The target was phosphoribosyl-AMP cyclohydrolase from Lacticaseibacillus paracasei.

Target sequence: MITLDWEKANGLITTVVQDATTKQVLMVAYMNQESLAKTMATGETWFWSRSRKTLWHKGATSGNIQMVKTIAVDCDADTLLVTVDPAGPACHTGHISCFYRHYPEGKDLT

Starting antibody Fv, numbered sequentially along each chain: VH: QVQLQESGPGLVKPSQTLSLTCSFSGFSLSTGFVTVGWIRQPSGKGLEWLAHIRWNDVKAYNPSLKSRLTISKDTSKNQVSLKITSVTAADTAVYFCAHSEAGWRFFDYWGQGTLVTVSS VL: DIQMTQSTSSLSASVGDRVTITCRASQSIGFFLNWYQQKPGKAVKLLIYYARRLQSGVPSRFSGSGSGTDYTLTISSLQQEDFATYFCQQGYDTTATFGQGTKLEIK

Predicted complex (target, then binder):
């Protein structure tokens, strides 16, 4: 059983979400112990929303559920890589990935 | 590739316990995020979900049948079992097991089904 | 518990027709509605999950729509192999409930 470094993470583990088939990075979000537990229990991604200070079941309203395939832990045990089979776009803008704009110009990636 | 196959007794007498086994390959119930469910279909009738068991041993049962159903898994054998107690003619059906990825919400791969007849 | 109703039990159509099959939930289930195809002697096959997502390997003539309580499965140009029974199923809660089925027959 691996132990996550919750102390280094200040209670919020950074979570990278990647498409299990295409390997595209879809989004980055945060999990506390409760949202990670719900993710493990349901097989669907649950996050902690820092702005709303509440649990967030990704896709529960939109139908864009992220079905978990694997969870990997980084070498410092303070970051997760969660691979998913997404039912739809990860971004509320309708983009497949939240990483759709170039830095610094802000033009869409296409 | 995901494959499932049901096995059962074919014929069961009323009041006895029906035991079914689902043998599967192409996935694991110990290291994946998958669920195996049981669905039945009486001849010429619709589909009725019976139960499921998840990778983390969380179980769910059809509320109308819950007192008669027991689902279990043997992850070392890649098998899921269903028992139905006190059977009657109403339990005569084709019994399917099915795979569900990442939860319980849909069944993406099904077995071919096994006919069980409850008769004296 | 959530009831799923397919008001049409049998439907006749010809090859090439556009066919629509409907399903209604007794309460809002959002997008958690799935469609299955069953042919005699064959395994049950998932067609559509989450109301509108096409399962891998399913022909693009199949599509799904709807949200809330009312859902449709559409076959845009019916093929000989599409004559089967079609079931909807709710995936909203852990008690998967199926509709009664709609049998699609050759006219």
């Amino acid at each position: 059983m691996i132990t996550l470094d919750w102390e280094k993470a200040n209670g919020l583990i950074t979570t990278v979400v990647q498409d299990a088939t295409t390997k595209q990075v879809l989004m980055v979000a945060y999990m506390n112990q409760e949202s990670l537990a719900k993710t493990m229990a349901t097989g669907e991604t649950w996050f902690w929303s820092r702005s709303r200070k509440t649990l967030w079941h990704k896709g529960a309203t939109s139908g864009n559920i992220q079905m978990v395939k694997t969870i990997a832990v980084d070498c410092d045990a303070d970051t997760l890589l969660v691979t998913v089979d997404p039912a739809g776009p990860a971004c509320h803008t309708g983009h497949i990935s939240c990483f759709y704009r170039h830095y610094p110009e802000g033009k869409d990636l296409t | 590739q995901v494959q499932l196959q049901e096995s059962g007794p074919g014929l069961v007498k009323p009041s006895q316990t029906l035991s079914l086994t689902c043998s599967f390959s192409g996935f694991s119930l110990s290291t994946g995020f998958v669920t195996v469910g049981w669905i039945r279909q009486p001849s010429g009738k619709g589909l009725e979900w019976l139960a499921h068991i998840r990778w983390n041993d969380v179980k769910a049962y059809n509320p109308s049948l819950k007192s008669r159903l027991t689902i279990s898994k043997d992850t070392s054998k890649n098998q899921v079992s269903l028992k139905i107690t006190s059977v009657t003619a109403a339990d005569t059906a084709v019994y399917f097991c099915a795979h569900s990825e990442a939860g319980w919400r849909f069944f993406d791969y099904w077995g071919q089904g096994t006919l069980v007849t409850v008769s004296s | 518990d959530i009831q799923m109703t397919q008001s049409t039990s049998s439907l006749s159509a010809s090859v090439g027709d556009r066919v629509t099959i409907t399903c209604r939930a007794s309460q809002s289930i959002g997008f958690f509605l799935n469609w299955y195809q069953q042919k005699p002697g064959k395994a049950v096959k998932l067609l559509i999950y989450y109301a509108r997502r096409l399962q891998s390997g399913v022909p693009s003539r199949f599509s799904g729509s709807g949200s809330g309580t009312d859902y449709t499965l559409t076959i845009s140009s019916l093929q000989q192999e599409d004559f089967a029974t079609y079931f909807c199923q709710q995936g909203y809660d852990t008690t998967a409930t199926f509709g009664q089925g709609t049998k699609l027959e050759i006219k």

All structures and binding outcomes here were predicted computationally, and none has been measured.

## Round 1: heavy F106V + light F31E

Heavy Phe106 rested against target Met67, and light Phe31 covered target Ser62 and Gly63. With valine and glutamate in their places, predicted affinity came out behind the starting design.

The pose shifted, and neither new residue kept a steady contact. Losing aromatic packing probably hurt, though the two effects could not be separated.

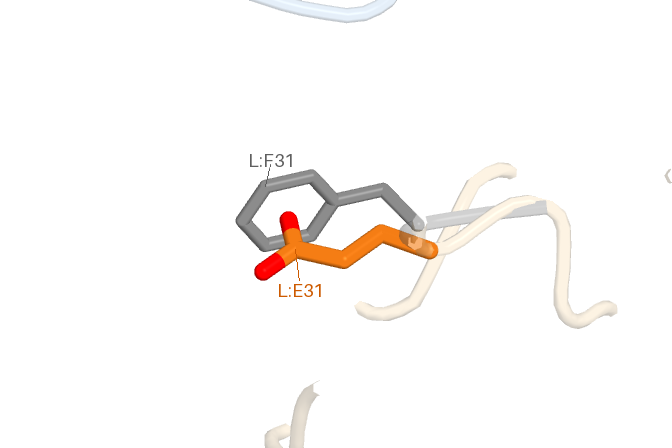
Light F31E, with the old binder laid onto the new pose, shows the old side chain in gray and the new in orange, with no target residue (blue in other close-ups) near enough to draw. In every panel, a dashed line is a polar contact in that particular model; the discussion ignores those that don't recur across predictions.

## Round 2: heavy E101Y

Heavy Glu101 formed a salt bridge with target Lys69 but sat near the negative charge of target Asp85. The modelled interaction was essentially unaffected by tyrosine.

The ring touched target Met67, Lys69 and Asp85, hydrogen bonding to the last. These gains may have offset the lost salt bridge.

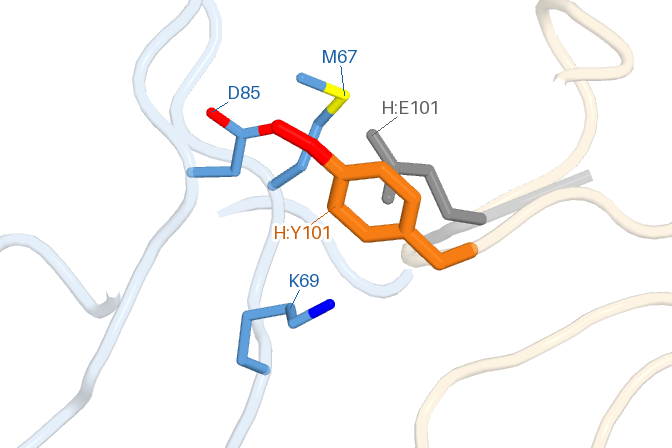
Heavy E101Y with target Met67, Lys69 and Asp85.

## Round 3: heavy A102S + light F32Y

Heavy Ala102 touched target Met67, and light Phe32 touched target Ile65. For predicted binding, the pair was beneficial, and it was carried forward.

In a shifted pose, light Tyr32 kept the Ile65 contact and hydrogen bonded to target Glu44 and His57, while heavy Ser102 grazed target Thr42 and Met67. The tyrosine hydroxyl offered a plausible explanation, but neither substitution was tried alone.

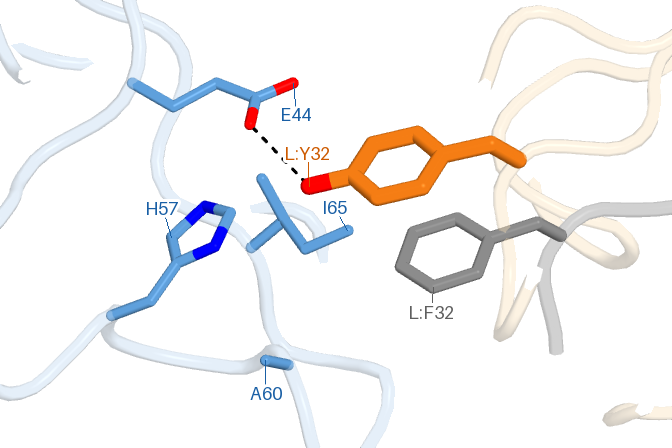
Light F32Y with target Glu44, His57, Ala60 and Ile65.

## Round 4: heavy S102N

Heavy Ser102 only brushed target Thr42 and Met67. Carrying asparagine, the binder was about unchanged in predicted binding from the best design so far, so serine stayed.

Asparagine hydrogen bonded to target Glu44 and lay against Met67, perhaps just repaying the cost of taking its amide out of water.

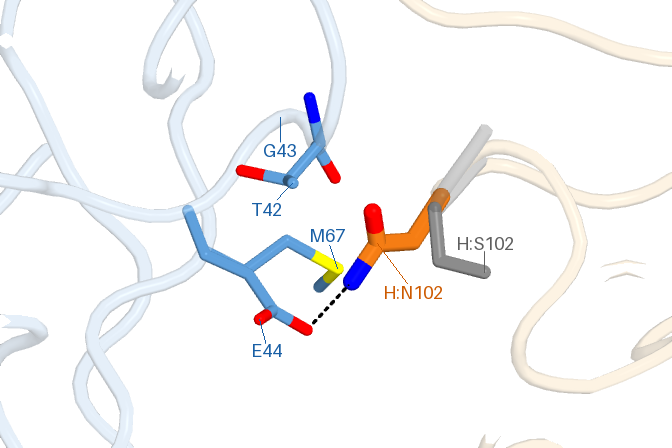
Heavy S102N with target Thr42, Gly43, Glu44 and Met67.

## Round 5: heavy W104T + light Y49E

Heavy Trp104 lay on Ala41 and Thr42 in a target helix, while light Tyr49, in the framework, skimmed target Asp85. The variant's computed affinity fell far behind the best design so far.

Threonine made no lasting contact, and glutamate put a negative charge beside Asp85. Lost packing, repulsion or both could have been responsible.

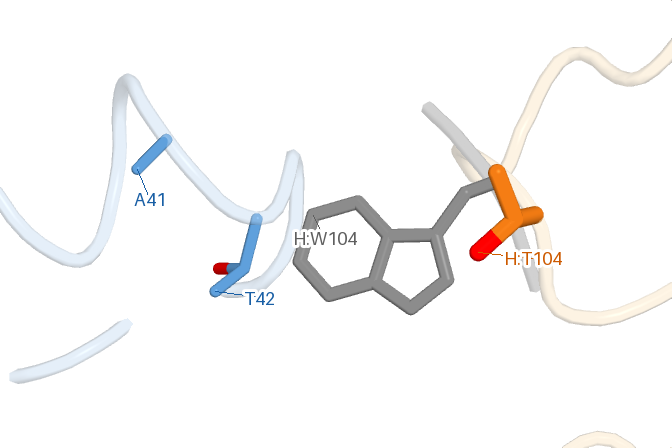
Heavy W104T with target Ala41 and Thr42.

## Round 6: light R53N

Light Arg53, in CDR-L2, formed a salt bridge with target Asp85, hydrogen bonded to the Pro86 backbone and touched Ala87. The modelled interaction benefited slightly from asparagine, which was kept.

Asparagine retained only the Ala87 contact. Light Tyr50 and heavy Trp55 gained packing, while light Tyr32 lost its hydrogen bonds. This mixed exchange did not clearly explain the gain.

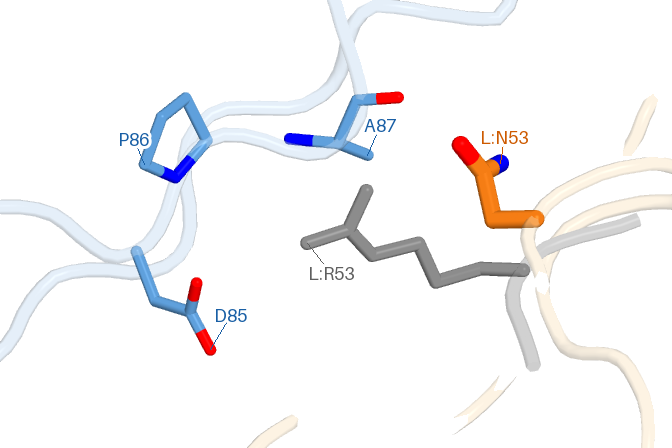
Light R53N with target Asp85, Pro86 and Ala87.

## Round 7: heavy E101G

Heavy Glu101, still paired with target Lys69 and close to Asp85, now also touched Met67. For predicted binding, removing its side chain was inconsequential, and glutamate stayed.

Glycine hydrogen bonded to Lys69 through its backbone. That bond and relief from repulsion may have balanced the losses.

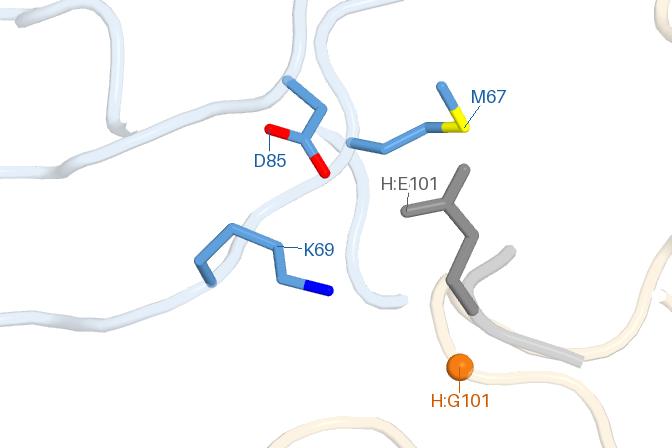
Heavy E101G with target Met67, Lys69 and Asp85.

## Round 8: heavy G32L

Heavy Gly32, in CDR-H1, had no consistent contact with the target. Carrying leucine, the binder improved in predicted binding and became the best design so far.

Leucine only grazed target Met40 and Lys69, but heavy Trp55 now reached Met40 and light Tyr32 regained its bond to target Glu44. The benefit may have been indirect, since replacing glycine can stiffen a loop.

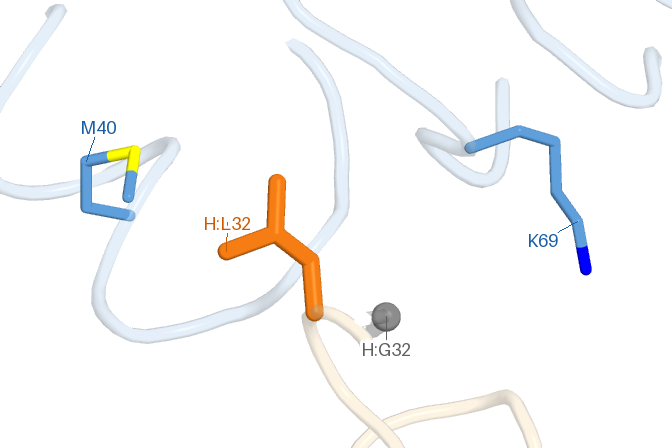
Heavy G32L with target Met40 and Lys69.

## Round 9: heavy E101V

Valine replaced heavy Glu101 beside target Met67, Lys69 and Asp85. Predicted affinity came out even with the best design so far, and valine was not kept.

It just reached Lys69. With tyrosine, glycine and valine all neutral, glutamate's attraction to Lys69 seemed roughly cancelled by its proximity to Asp85.

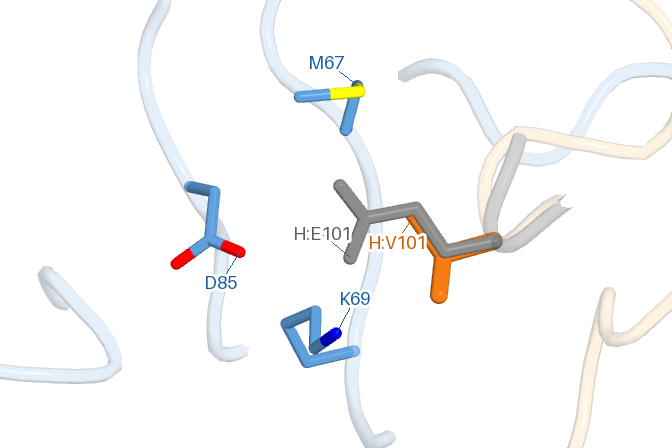
Heavy E101V with target Met67, Lys69 and Asp85.

## Round 10: heavy E101G + heavy S102A

These CDR-H3 substitutions removed the glutamate paired with target Lys69 and the serine skimming target Thr42 and Met67. The computed interaction was largely unaffected, and neither was retained.

Glycine grazed Lys69, and alanine settled against Met67. Serine thus looked dispensable, hinting that light Tyr32 had mattered more in round 3.

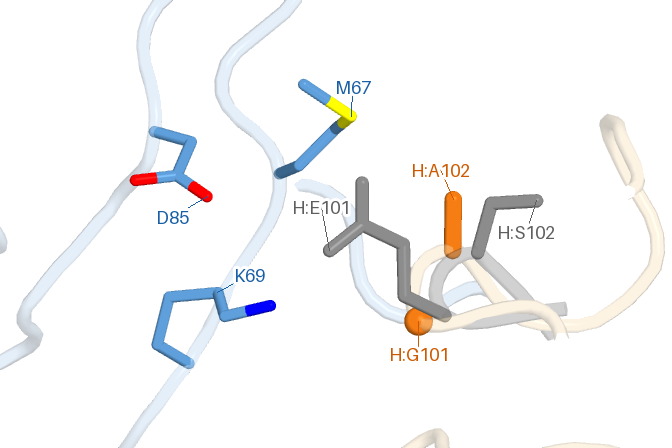
Heavy E101G + heavy S102A with target Met67, Lys69 and Asp85.

## Round 11: heavy F106M

Heavy Phe106 pressed against target Met67. For predicted binding, methionine was slightly harmful.

It made only glancing contact with Met67. A flexible chain probably covered that residue less well than a flat ring, consistent with valine's loss of contact in round 1.

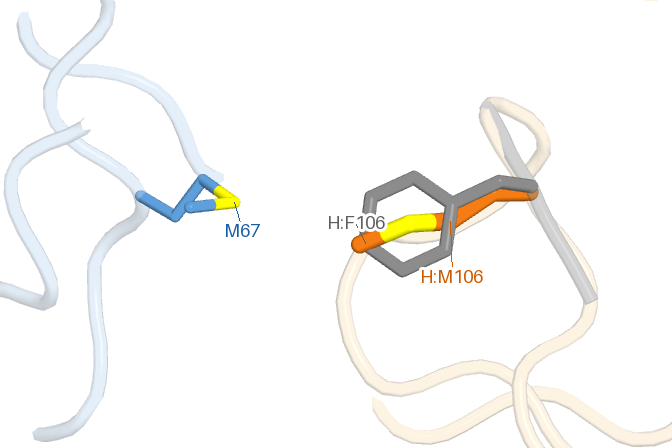
Heavy F106M with target Met67.

## Round 12: light R52H

Light Arg52 lay along a target loop, touching Gly63 and hydrogen bonding to Asn64 and the Ser62 backbone. With histidine, the binder was impaired in predicted binding relative to the best design so far.

Histidine lost those contacts and merely brushed target Ala87. It likely lacked the reach to donate the same bonds.

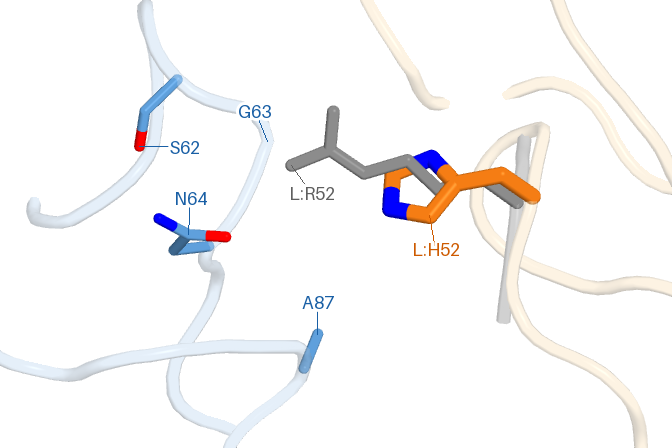
Light R52H with target Ser62, Gly63, Asn64 and Ala87.

## Round 13: light Y50I

Light Tyr50 leaned on target Ile65. The isoleucine variant's expected affinity came out level with the best design so far, and tyrosine stayed.

Isoleucine touched both Ile65 and target Met67, suggesting that hydrophobic bulk sufficed here.

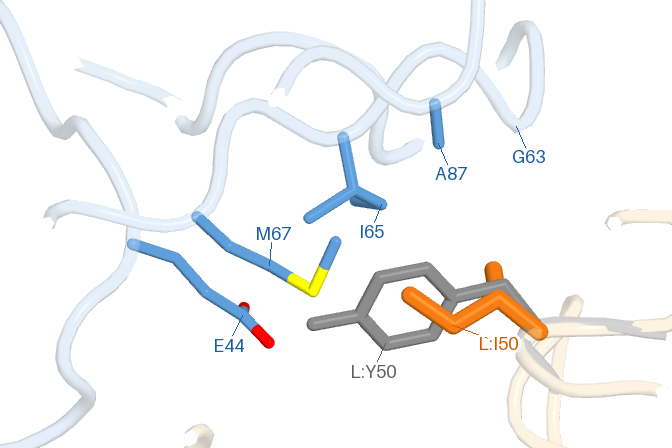
Light Y50I with target Glu44, Gly63, Ile65, Met67 and Ala87.

## Round 14: heavy R54Y

Heavy Arg54, in CDR-H2, hydrogen bonded to the backbone of target Ala41. The modelled interaction suffered with tyrosine.

The ring skimmed target Ala41 and Thr42 without replacing the bond. Arginine probably suited this spot because backbone carbonyls near a helix end welcome a positively charged donor.

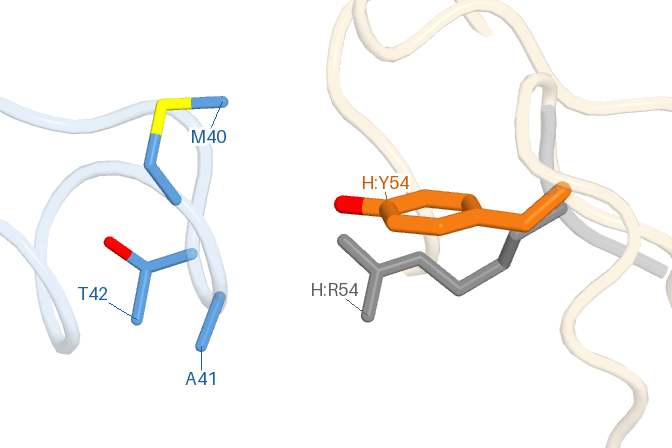
Heavy R54Y with target Met40, Ala41 and Thr42.

## Round 15: heavy F33W

Heavy Phe33 nestled against target Met40, Gly43 and Val68. For predicted binding, tryptophan was probably harmful.

It kept those contacts, reached target Lys69 and hydrogen bonded to the Met40 backbone. However, heavy Arg54 lost its bond to target Ala41 and heavy Trp55 left Met40, so the larger ring may have displaced its neighbors.

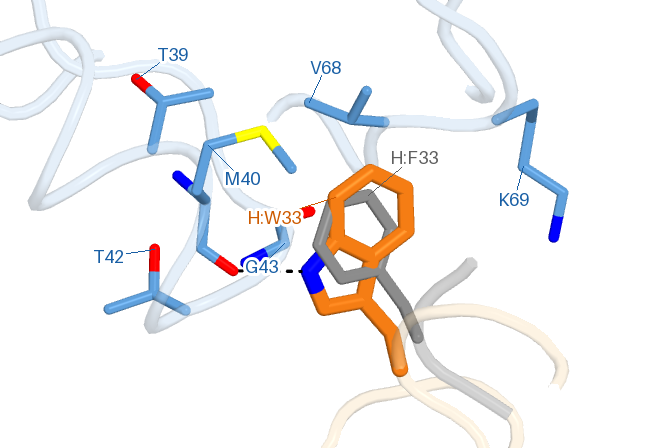
Heavy F33W with target Thr39, Met40, Thr42, Gly43, Val68 and Lys69.

## Round 16: heavy F33M + light F31L

Heavy Phe33 sat on target Met40, Gly43 and Val68, and light Phe31 on target Ser62 and Gly63. Carrying both substitutions, the binder was greatly impaired in predicted binding against the best design so far.

Methionine kept the same partners, leucine touched target Gly63 and Ile65, and light Tyr32 lost hold of target His57 and Ile65. Flat rings may fit these glycine-containing surfaces better, though the contacts did not fully explain the drop, and neither substitution was isolated.

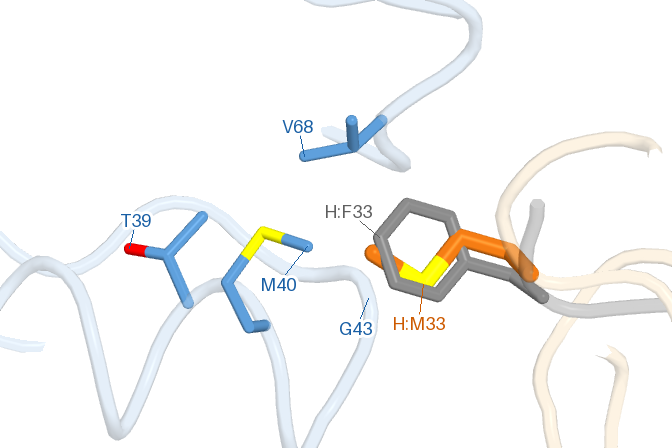
Heavy F33M with target Thr39, Met40, Gly43 and Val68.

## What the predictions favored

The best design overall came from round 8 and carried heavy G32L + heavy A102S + light F32Y + light R53N. It was predicted to bind far better than the start, with a confidently modelled interface.

Final sequence: VH: QVQLQESGPGLVKPSQTLSLTCSFSGFSLSTLFVTVGWIRQPSGKGLEWLAHIRWNDVKAYNPSLKSRLTISKDTSKNQVSLKITSVTAADTAVYFCAHSESGWRFFDYWGQGTLVTVSS VL: DIQMTQSTSSLSASVGDRVTITCRASQSIGFYLNWYQQKPGKAVKLLIYYARNLQSGVPSRFSGSGSGTDYTLTISSLQQEDFATYFCQQGYDTTATFGQGTKLEIK

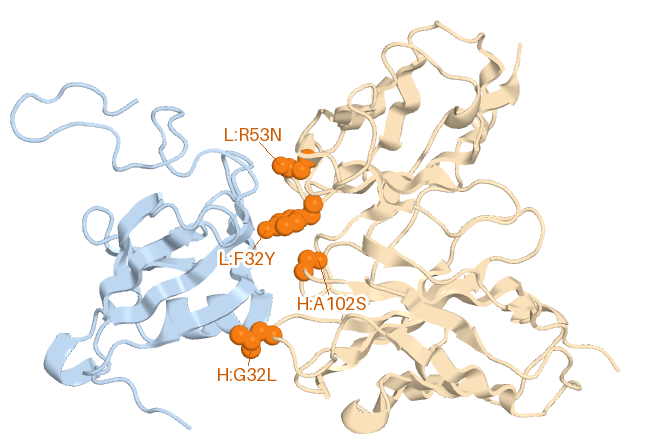
The final complex, with the target pale blue, the binder pale orange and side chains that differ from the start as orange spheres.

The predictions favored arginine at heavy 54 and light 52, donating hydrogen bonds to the target backbone, and phenylalanine at heavy 33 and, more mildly, heavy 106, covering target Met40 and Met67 respectively. Leucine was preferred to glycine at heavy 32, and asparagine narrowly to arginine at light 53. Paired substitutions gave less direct support to heavy Trp104 on the target helix, light Phe31 over target Ser62 and Gly63, and light Tyr32 bonding to target Glu44 and His57.

Heavy 101, heavy 102 and light 50 tolerated the alternatives tried, and extra contacts there brought no clear predicted gain. The predictions argued against replacing either backbone-binding arginine or trading away the rings at heavy 33, 104 and 106 and light 31. More tentatively, they disfavored a larger ring at heavy 33 and an added negative charge beside target Asp85.